User: The target is DNA-directed RNA polymerase from Thermoproteus, possibly just one domain of it.

Target sequence: MQFKEKVEDIRNLEGSLKRILLSGDAEADLEIPLDLLNLNMNKNDVIIINIDKNKDENYKNKYDIYMWGILYSKNNNISYISIGGLIFKIKIDLLYNVGDKLYIGIKFSS

Starting nanobody, numbered sequentially along the chain: QVQLQESGGGLVAAGGSLRLSCAASGNNVKFGTMGWYRQAPGKERELVASINYRGITNYADSVKGRFTISRDNAKNTVYLAMASLKPEDTAVYYCAAIDINYLGGPGSDEDDYDYWGQGTQVTVSS

Predicted starting complex, target first:
């Protein structure tokens, strides 16, 4: 599934972690260690998020960020993915099963 | 160019202990997940332990309770403390790391690792 998103806000969490608020095809909320990443993300950036059950073997050439985690909960049309303890929340039913391993690619639109 | 360098391997008696270290050269590279793999003669390379940048660990069942992975983010270094060593632990131990932009949970596959060391021999005598 592919989502076109705008970075609405970047909020500090503890340490190097940021909470990235996204709007567009679905409202979403992403925790990542933004200050540690080899990239720049700013408010109003447009990003493409790809979510798939199958790993993209060419991910290093396609995406600026590539993550994998577990779909651990779905409530009221909201899906929750844990990426090694980081939470990705998206306000859509992703049509996967709780317990599924999911792959998340992020590409910046410039 | 990033290179990983293992140290601390050697010959040790069964029941003994070793501490492996792995340091990255090439500066300005940050790692999401670092790990240790091992390969015994005639066997496929297997995961021993992994640790992500937040300190979340994963261990092979065969080493749980005996091995401890840790990392020092300031030194860009990962360690493997090995205790209660057995002859079955004899292998070449490889350090591996994933770029910080490729963030994984505990289920990272071997082919997700971007960087590999040359390996260090661990030999456990009976």
């Amino acid at each position: 599934m592919q989502f076109k998103e705008k970075v609405e806000d970047i909020r500090n969490l503890e340490g190097s972690l940021k909470r990235i608020l996204l709007s567009g095809d679905a409202e979403a909320d992403l925790e990542i260690p933004l200050d540690l990443l080899n990239l720049n993300m700013n408010k109003n950036d447009v990003i493409i998020i790809n979510i798939d059950k199958n790993k993209d073997e060419n991910y290093k050439n396609k995406y600026d960020i590539y993550m994998w985690g577990i779909l651990y909960s779905k409530n009221n049309n909201i899906s929750y993915i844990s990426i090694g303890g980081l939470i990705f929340k998206i306000k859509i039913d992703l049509l996967y099963n709780v317990g599924d391993k999911l792959y998340i690619g992020i590409k910046f639109s410039s | 160019q990033v290179q990983l360098q293992e140290s601390g391997g050697g010959l040790v008696a069964a029941g003994g202990s070793l501490r492996l270290s792995c340091a990255a050269s090439g500066n300005n590279v940050k790692f999401g997940t670092m790990g240790w793999y091992r390969q015994a003669p005639g066997k496929e390379r297997e995961l021993v332990a992994s640790i992500n940048y937040r300190g979340i660990t994963n261990y092979a069942d065969s080493v749980k309770g005996r091995f401890t992975i840790s990392r020092d983010n300031a030194k860009n270094t990962v360690y493997l403390a090995m205790a209660s060593l057995k002859p079955e632990d004899t292998a070449v131990y490889y350090c591996a790391a994933i770029d910080i932009n490729y963030l994984g949970g505990p289920g990272s596959d071997e082919d997700d690792y971007d960087y590999w060391g040359q390996g260090t021999q661990v030999t456990v005598s009976s």

All structures and binding effects here are computed, not measured.

The first step is I98L with N101S, in the binder's CDR3. I98 packs on target W68, while N101 touches target L37 and hydrogen-bonds to the backbones of N38, D64 and Y66. What happens to binding?

Model: It is predicted to weaken. L98 has no steady contact, and S101 keeps only the backbone pairing with Y66. Serine is probably too short to reach the other partners.

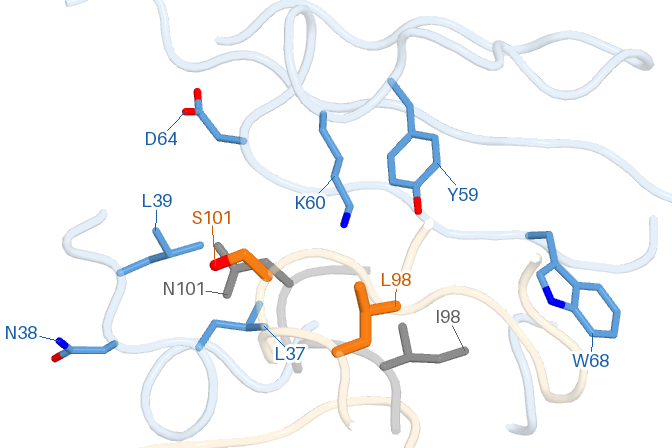
Binder mutations N101S and I98L near target L37, N38, D64 and W68, with old side chains gray, new ones orange and target residues blue. Here and below, any dashes link polar atoms that lie close in one sampled model; the description keeps to bonds found in a majority of the models.

User: In CDR3, Y102 lies against target Y59, K60, Y66 and W68, and G107's backbone bonds to target K101. Would Y102Q with G107Q make the binder better?

Model: Probably not; the prediction is worse. Q102 touches only Y59, and Q107's backbone bonds to W68 instead. Contacts gained elsewhere apparently cannot replace a ring nestled among aromatics.

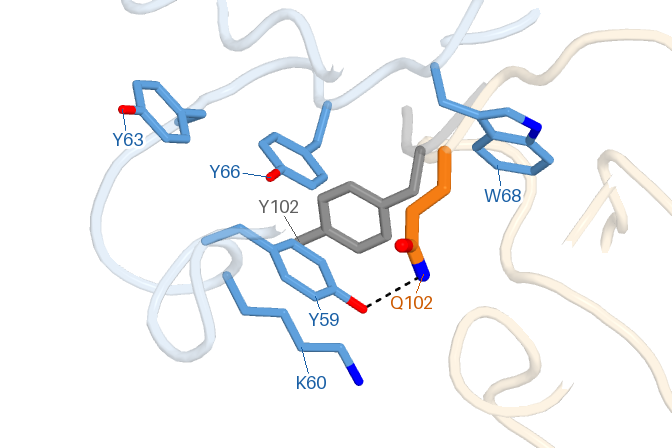
Y102Q beside target Y59, K60, Y66 and W68.

User: N101 bonds to the target backbone, and CDR3's D114 forms a salt bridge with target K60. What would you expect from N101W with D114W?

Model: Weaker predicted binding, with no reliable pose. Losing the charge pair or accommodating two bulky rings could be responsible.

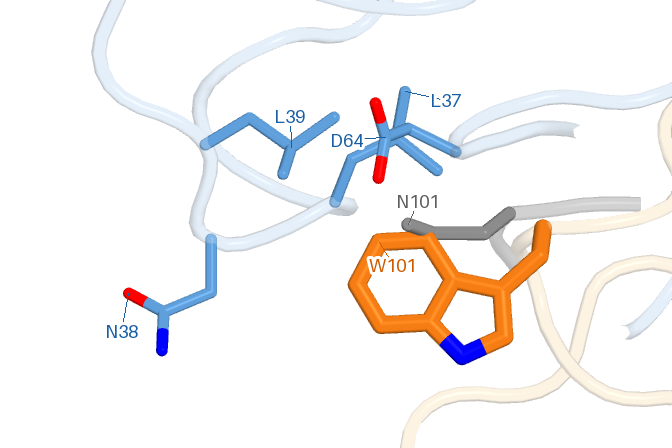
N101W near target L37, N38 and D64.

User: K30 in CDR1 rests on target L36. D112 in CDR3 pairs with target K55, hydrogen-bonds to Y59 and touches W68. Does binding get worse or better with K30W and D112L?

Model: Far worse, by prediction, and the pose is uncertain. Leucine cannot make aspartate's polar bonds, though the tryptophan may also contribute.

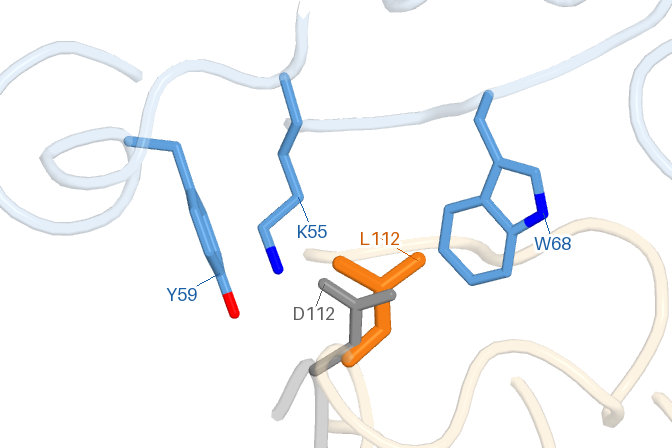
D112L near target K55, Y59 and W68.

User: I56 in CDR2 touches target G84, and I100 in CDR3 covers target L36 and L37. What happens if we go with I56P and I100K?

Model: Modelled binding weakens, with no dependable placement. Lysine may suit the greasy helical patch poorly, and proline may distort CDR2.

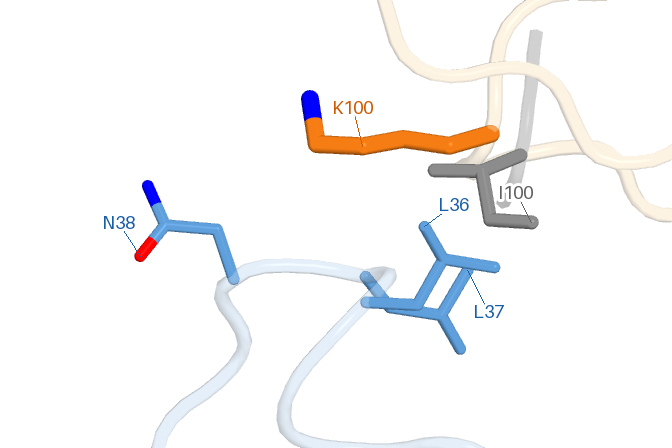
I100K near target L36, L37 and N38.

User: D99 in CDR3 hydrogen-bonds to target N38, and Y102 sits among the target's aromatics. Would D99P with Y102L help?

Model: Probably not; predicted binding drops, and the complex is unresolved. Proline cannot supply that side-chain bond, and leucine lacks tyrosine's broad face, so either could matter.

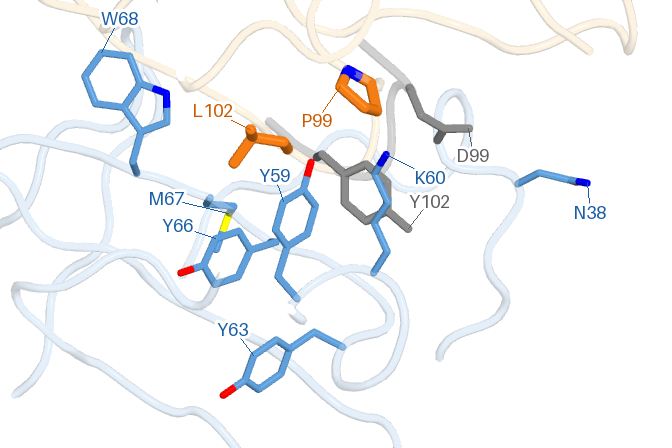
Y102L and D99P near target N38, Y59, Y66 and W68.

User: I100 contacts the two target leucines, while CDR3's D109 only grazes target K55, K101 and Y103. What should I100F with D109V do?

Model: Probably weaken binding, according to the prediction. No trustworthy pose emerges, but greasiness alone may be insufficient at position 100.

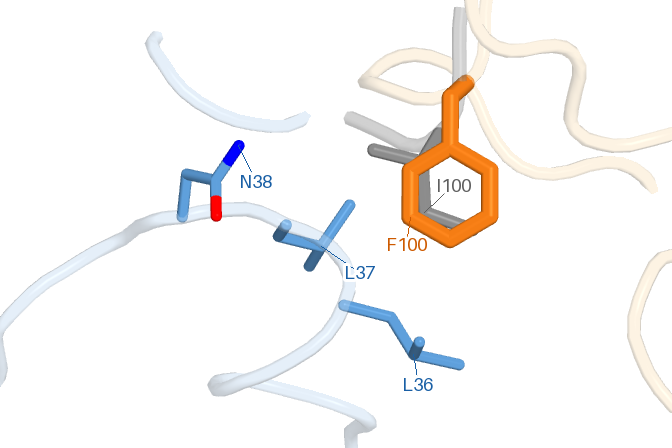
I100F near target L36, L37 and N38.

User: CDR3's D111 and D112 both pair with target K55, although D111 also lies near the like-charged target E57. Is D111S with D112G worse or better?

Model: Worse, most likely, and the model finds no firm pose. Losing both partners of K55 plausibly outweighs any relief from repulsion.

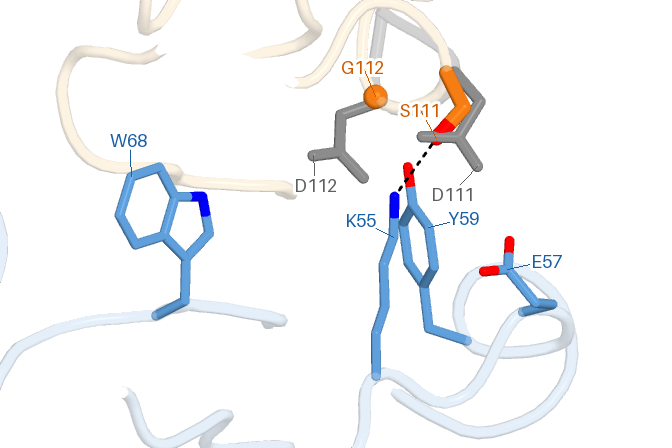
D112G and D111S near target K55, E57, Y59 and W68.

User: I100 spans target L36 and L37, and CDR3's G105 pairs backbones with target W68. What happens with I100Y and G105M?

Model: Computed binding gets weaker. Y100 touches only L37, and M105 packs on W68 and G84 but loses the backbone bond. Binder L103 also loses its bond to target Y66, suggesting that the extra bulk disturbs the strand pairing.

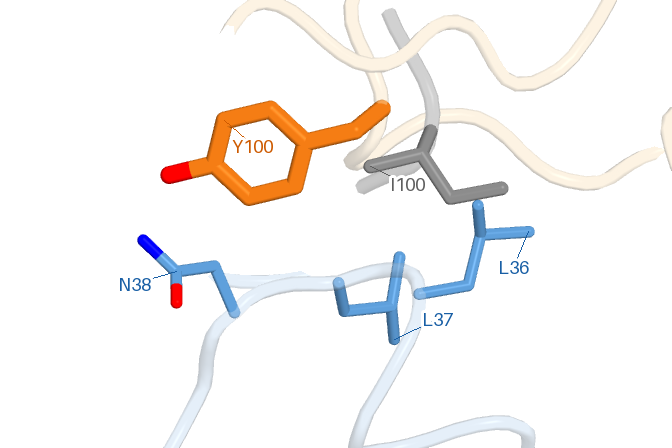
I100Y beside target L36, L37 and N38.

User: Y53 in CDR2 leans on target P33, and G107's backbone bonds to target K101. Would Y53S with G107D be an improvement?

Model: Probably not; it is predicted to be worse, without a convincing pose. Serine gives up a ring that suits proline, and the loop may need glycine's flexibility.

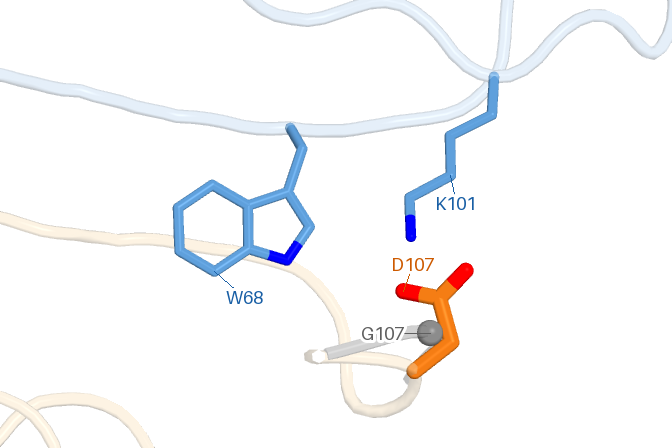
G107D near target W68 and K101.

User: R54 in CDR2 packs on target L86, and D112 engages target K55, Y59 and W68. What do you expect of R54G with D112G?

Model: Weaker binding in the model, with the pose in doubt. Glycines leave no side chains for either contact and may loosen both loops.

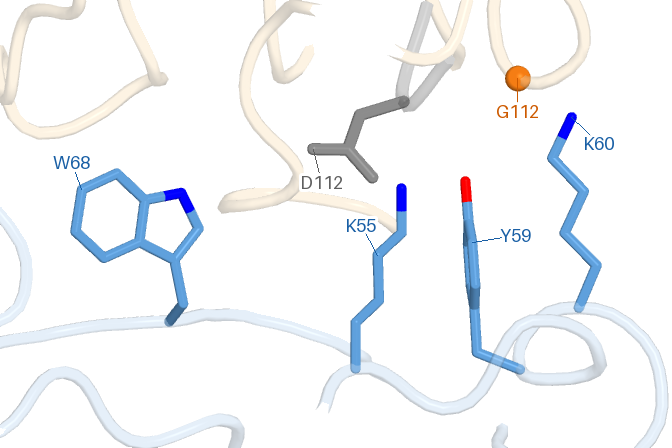
D112G near target K55, Y59 and W68.

User: R54 rests on target L86, and I98 on target W68. Does binding get worse or better with R54L and I98V?

Model: Better, by prediction, so this becomes the incumbent. L54 packs on G85 and L86, while V98 only brushes target Y59. Binder Y53 trades target P33 for a bond to the backbone of I83, and a few CDR3 contacts lapse. Leucine plausibly suits this nonpolar spot better than arginine, though neither mutation is tested alone.

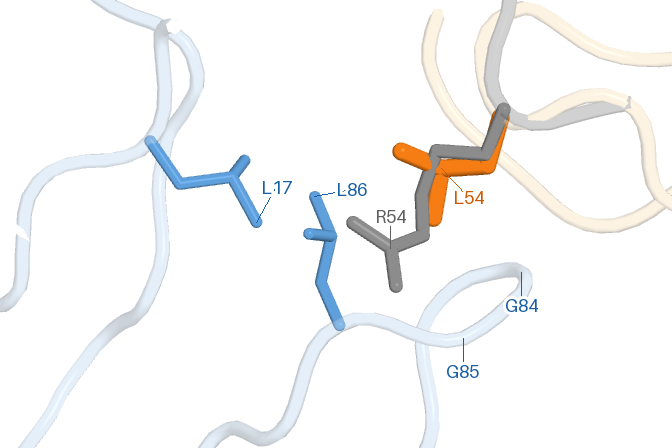
R54L beside target L17, G85 and L86.

User: In the incumbent, I56 skims target G84 and G85, while N101 touches target L37 and bonds to the backbones of D64 and Y66. What happens with I56L and N101M?

Model: Predicted binding improves, and both are carried forward. L56 settles on G84. M101 keeps the Y66 backbone pairing and now packs on target Y59 and K60. A long, flexible side chain may fit there in a way that serine and tryptophan cannot.

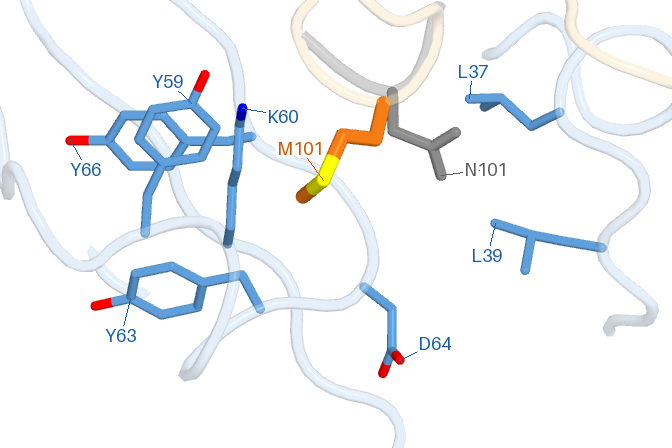
N101M among target L37, Y59, K60, D64 and Y66.

User: N58, by CDR2, has no steady contact, and CDR3's S108 now only grazes target W68. Would N58D with S108A make the binder better?

Model: Probably not; the prediction is far worse. D58 stays out of contact, A108 still grazes W68, and binder D109 even gains a salt bridge with target K55. The contacts do not explain the drop.

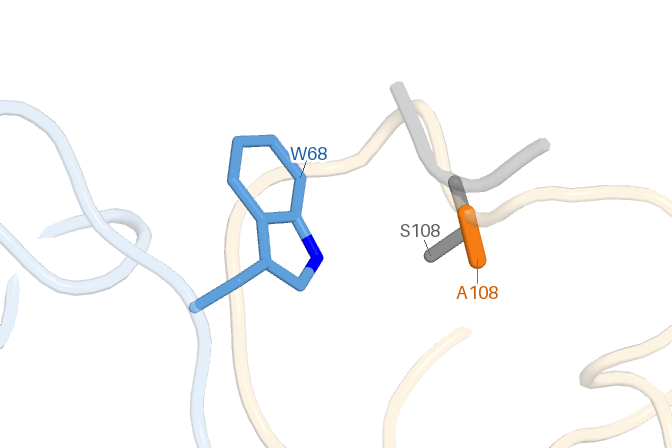
S108A beside target W68.

User: L54 packs on target G85 and L86, and G105 now lightly touches target W68 and G84. What would you expect from L54I with G105I?

Model: Much weaker predicted binding, and no reliable pose. Isoleucine branches next to the backbone, which might crowd either site, especially the one that held glycine.

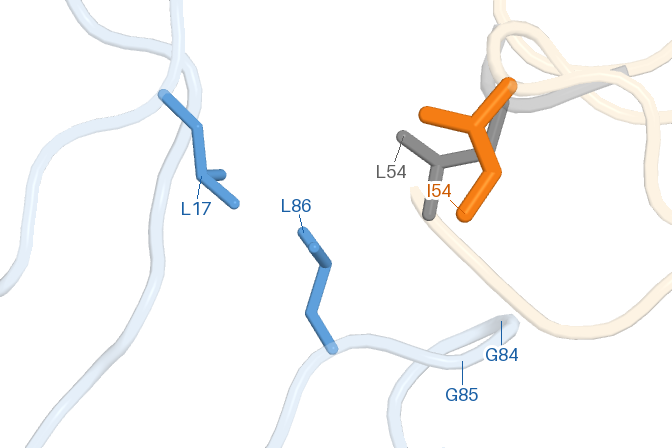
L54I near target L17, G85 and L86.

User: V98 has no steady contact, and D109 just skims target K101. Is V98I with D109P worse or better?

Model: Better in the prediction, making this the incumbent, with the original I98 restored. Neither position gains a contact, but binder S108 now hydrogen-bonds to target W68. Proline may steady the loop in a way valine would not, although the restored isoleucine could also contribute.

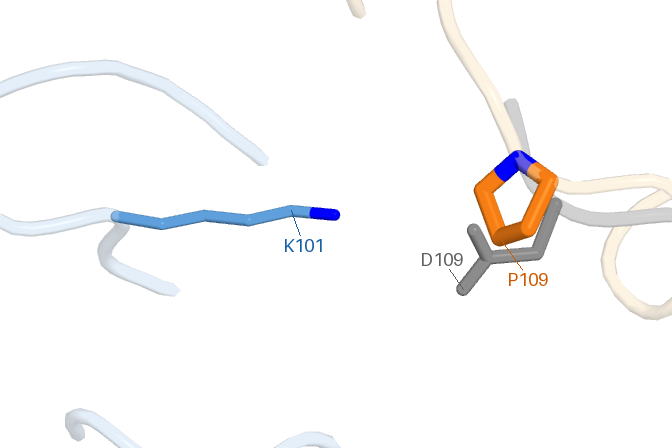
D109P near target K101.

User: L56 now only brushes target G84 and G85. L103 in CDR3 packs on target P33 and M67 and pairs backbones with Y66 and W68. What happens with L56N and L103Q?

Model: Modelled binding gets far weaker. N56 bonds to the G84 backbone and Q103 keeps leucine's contacts, while binder Y53 loses target L86. Burying a polar amide against nonpolar residues may be costly even when the contacts persist.

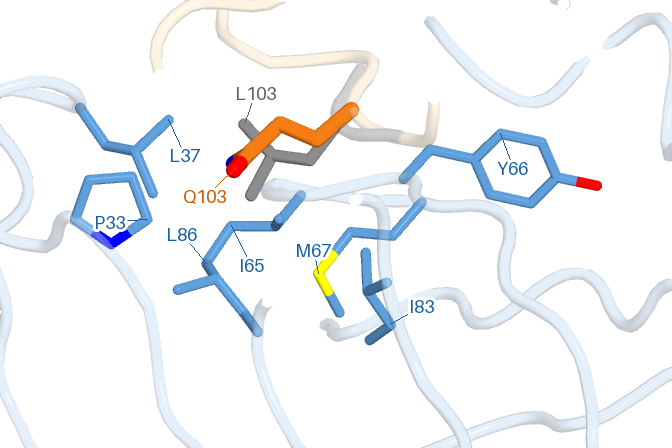
L103Q among target P33, Y66, M67 and L86.

User: Which design is best overall, and what does this target want?

Model: The best carries R54L, I56L, N101M and D109P. It is predicted to bind far better than the start, with a confidently modelled interface.

Its sequence is: QVQLQESGGGLVAAGGSLRLSCAASGNNVKFGTMGWYRQAPGKERELVASINYLGLTNYADSVKGRFTISRDNAKNTVYLAMASLKPEDTAVYYCAAIDIMYLGGPGSPEDDYDYWGQGTQVTVSS

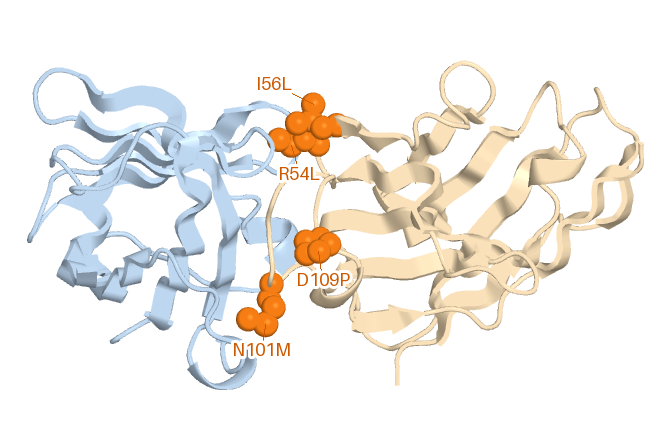
The final complex, with the target pale blue, the binder pale orange and side chains that differ from the start as orange spheres.

Every step pairs two mutations, so single-position preferences are inferences. The predictions favor a CDR3 whose backbone at 101 and 103 pairs with the target strand at Y66 and W68. Around that pairing they favor nonpolar side chains: I100 on target L36 and L37, M101 on Y59 and K60, aromatic Y102 among Y59, Y66 and W68, and L103 on P33 and M67.

They also favor acidic D112 and D114 opposite target K55 and K60, S108's hydroxyl beside target W68, and proline at binder position 109. In CDR2, N52 bonds to target G84, Y53 covers P33 and L86, and leucines are favored at 54 and 56, near target G84 to L86.

The predictions argue against charge or rings at binder position 100, losing the ring at 102, a polar residue at 103, replacing G105 or G107, and removing the aspartates that meet the target's lysines.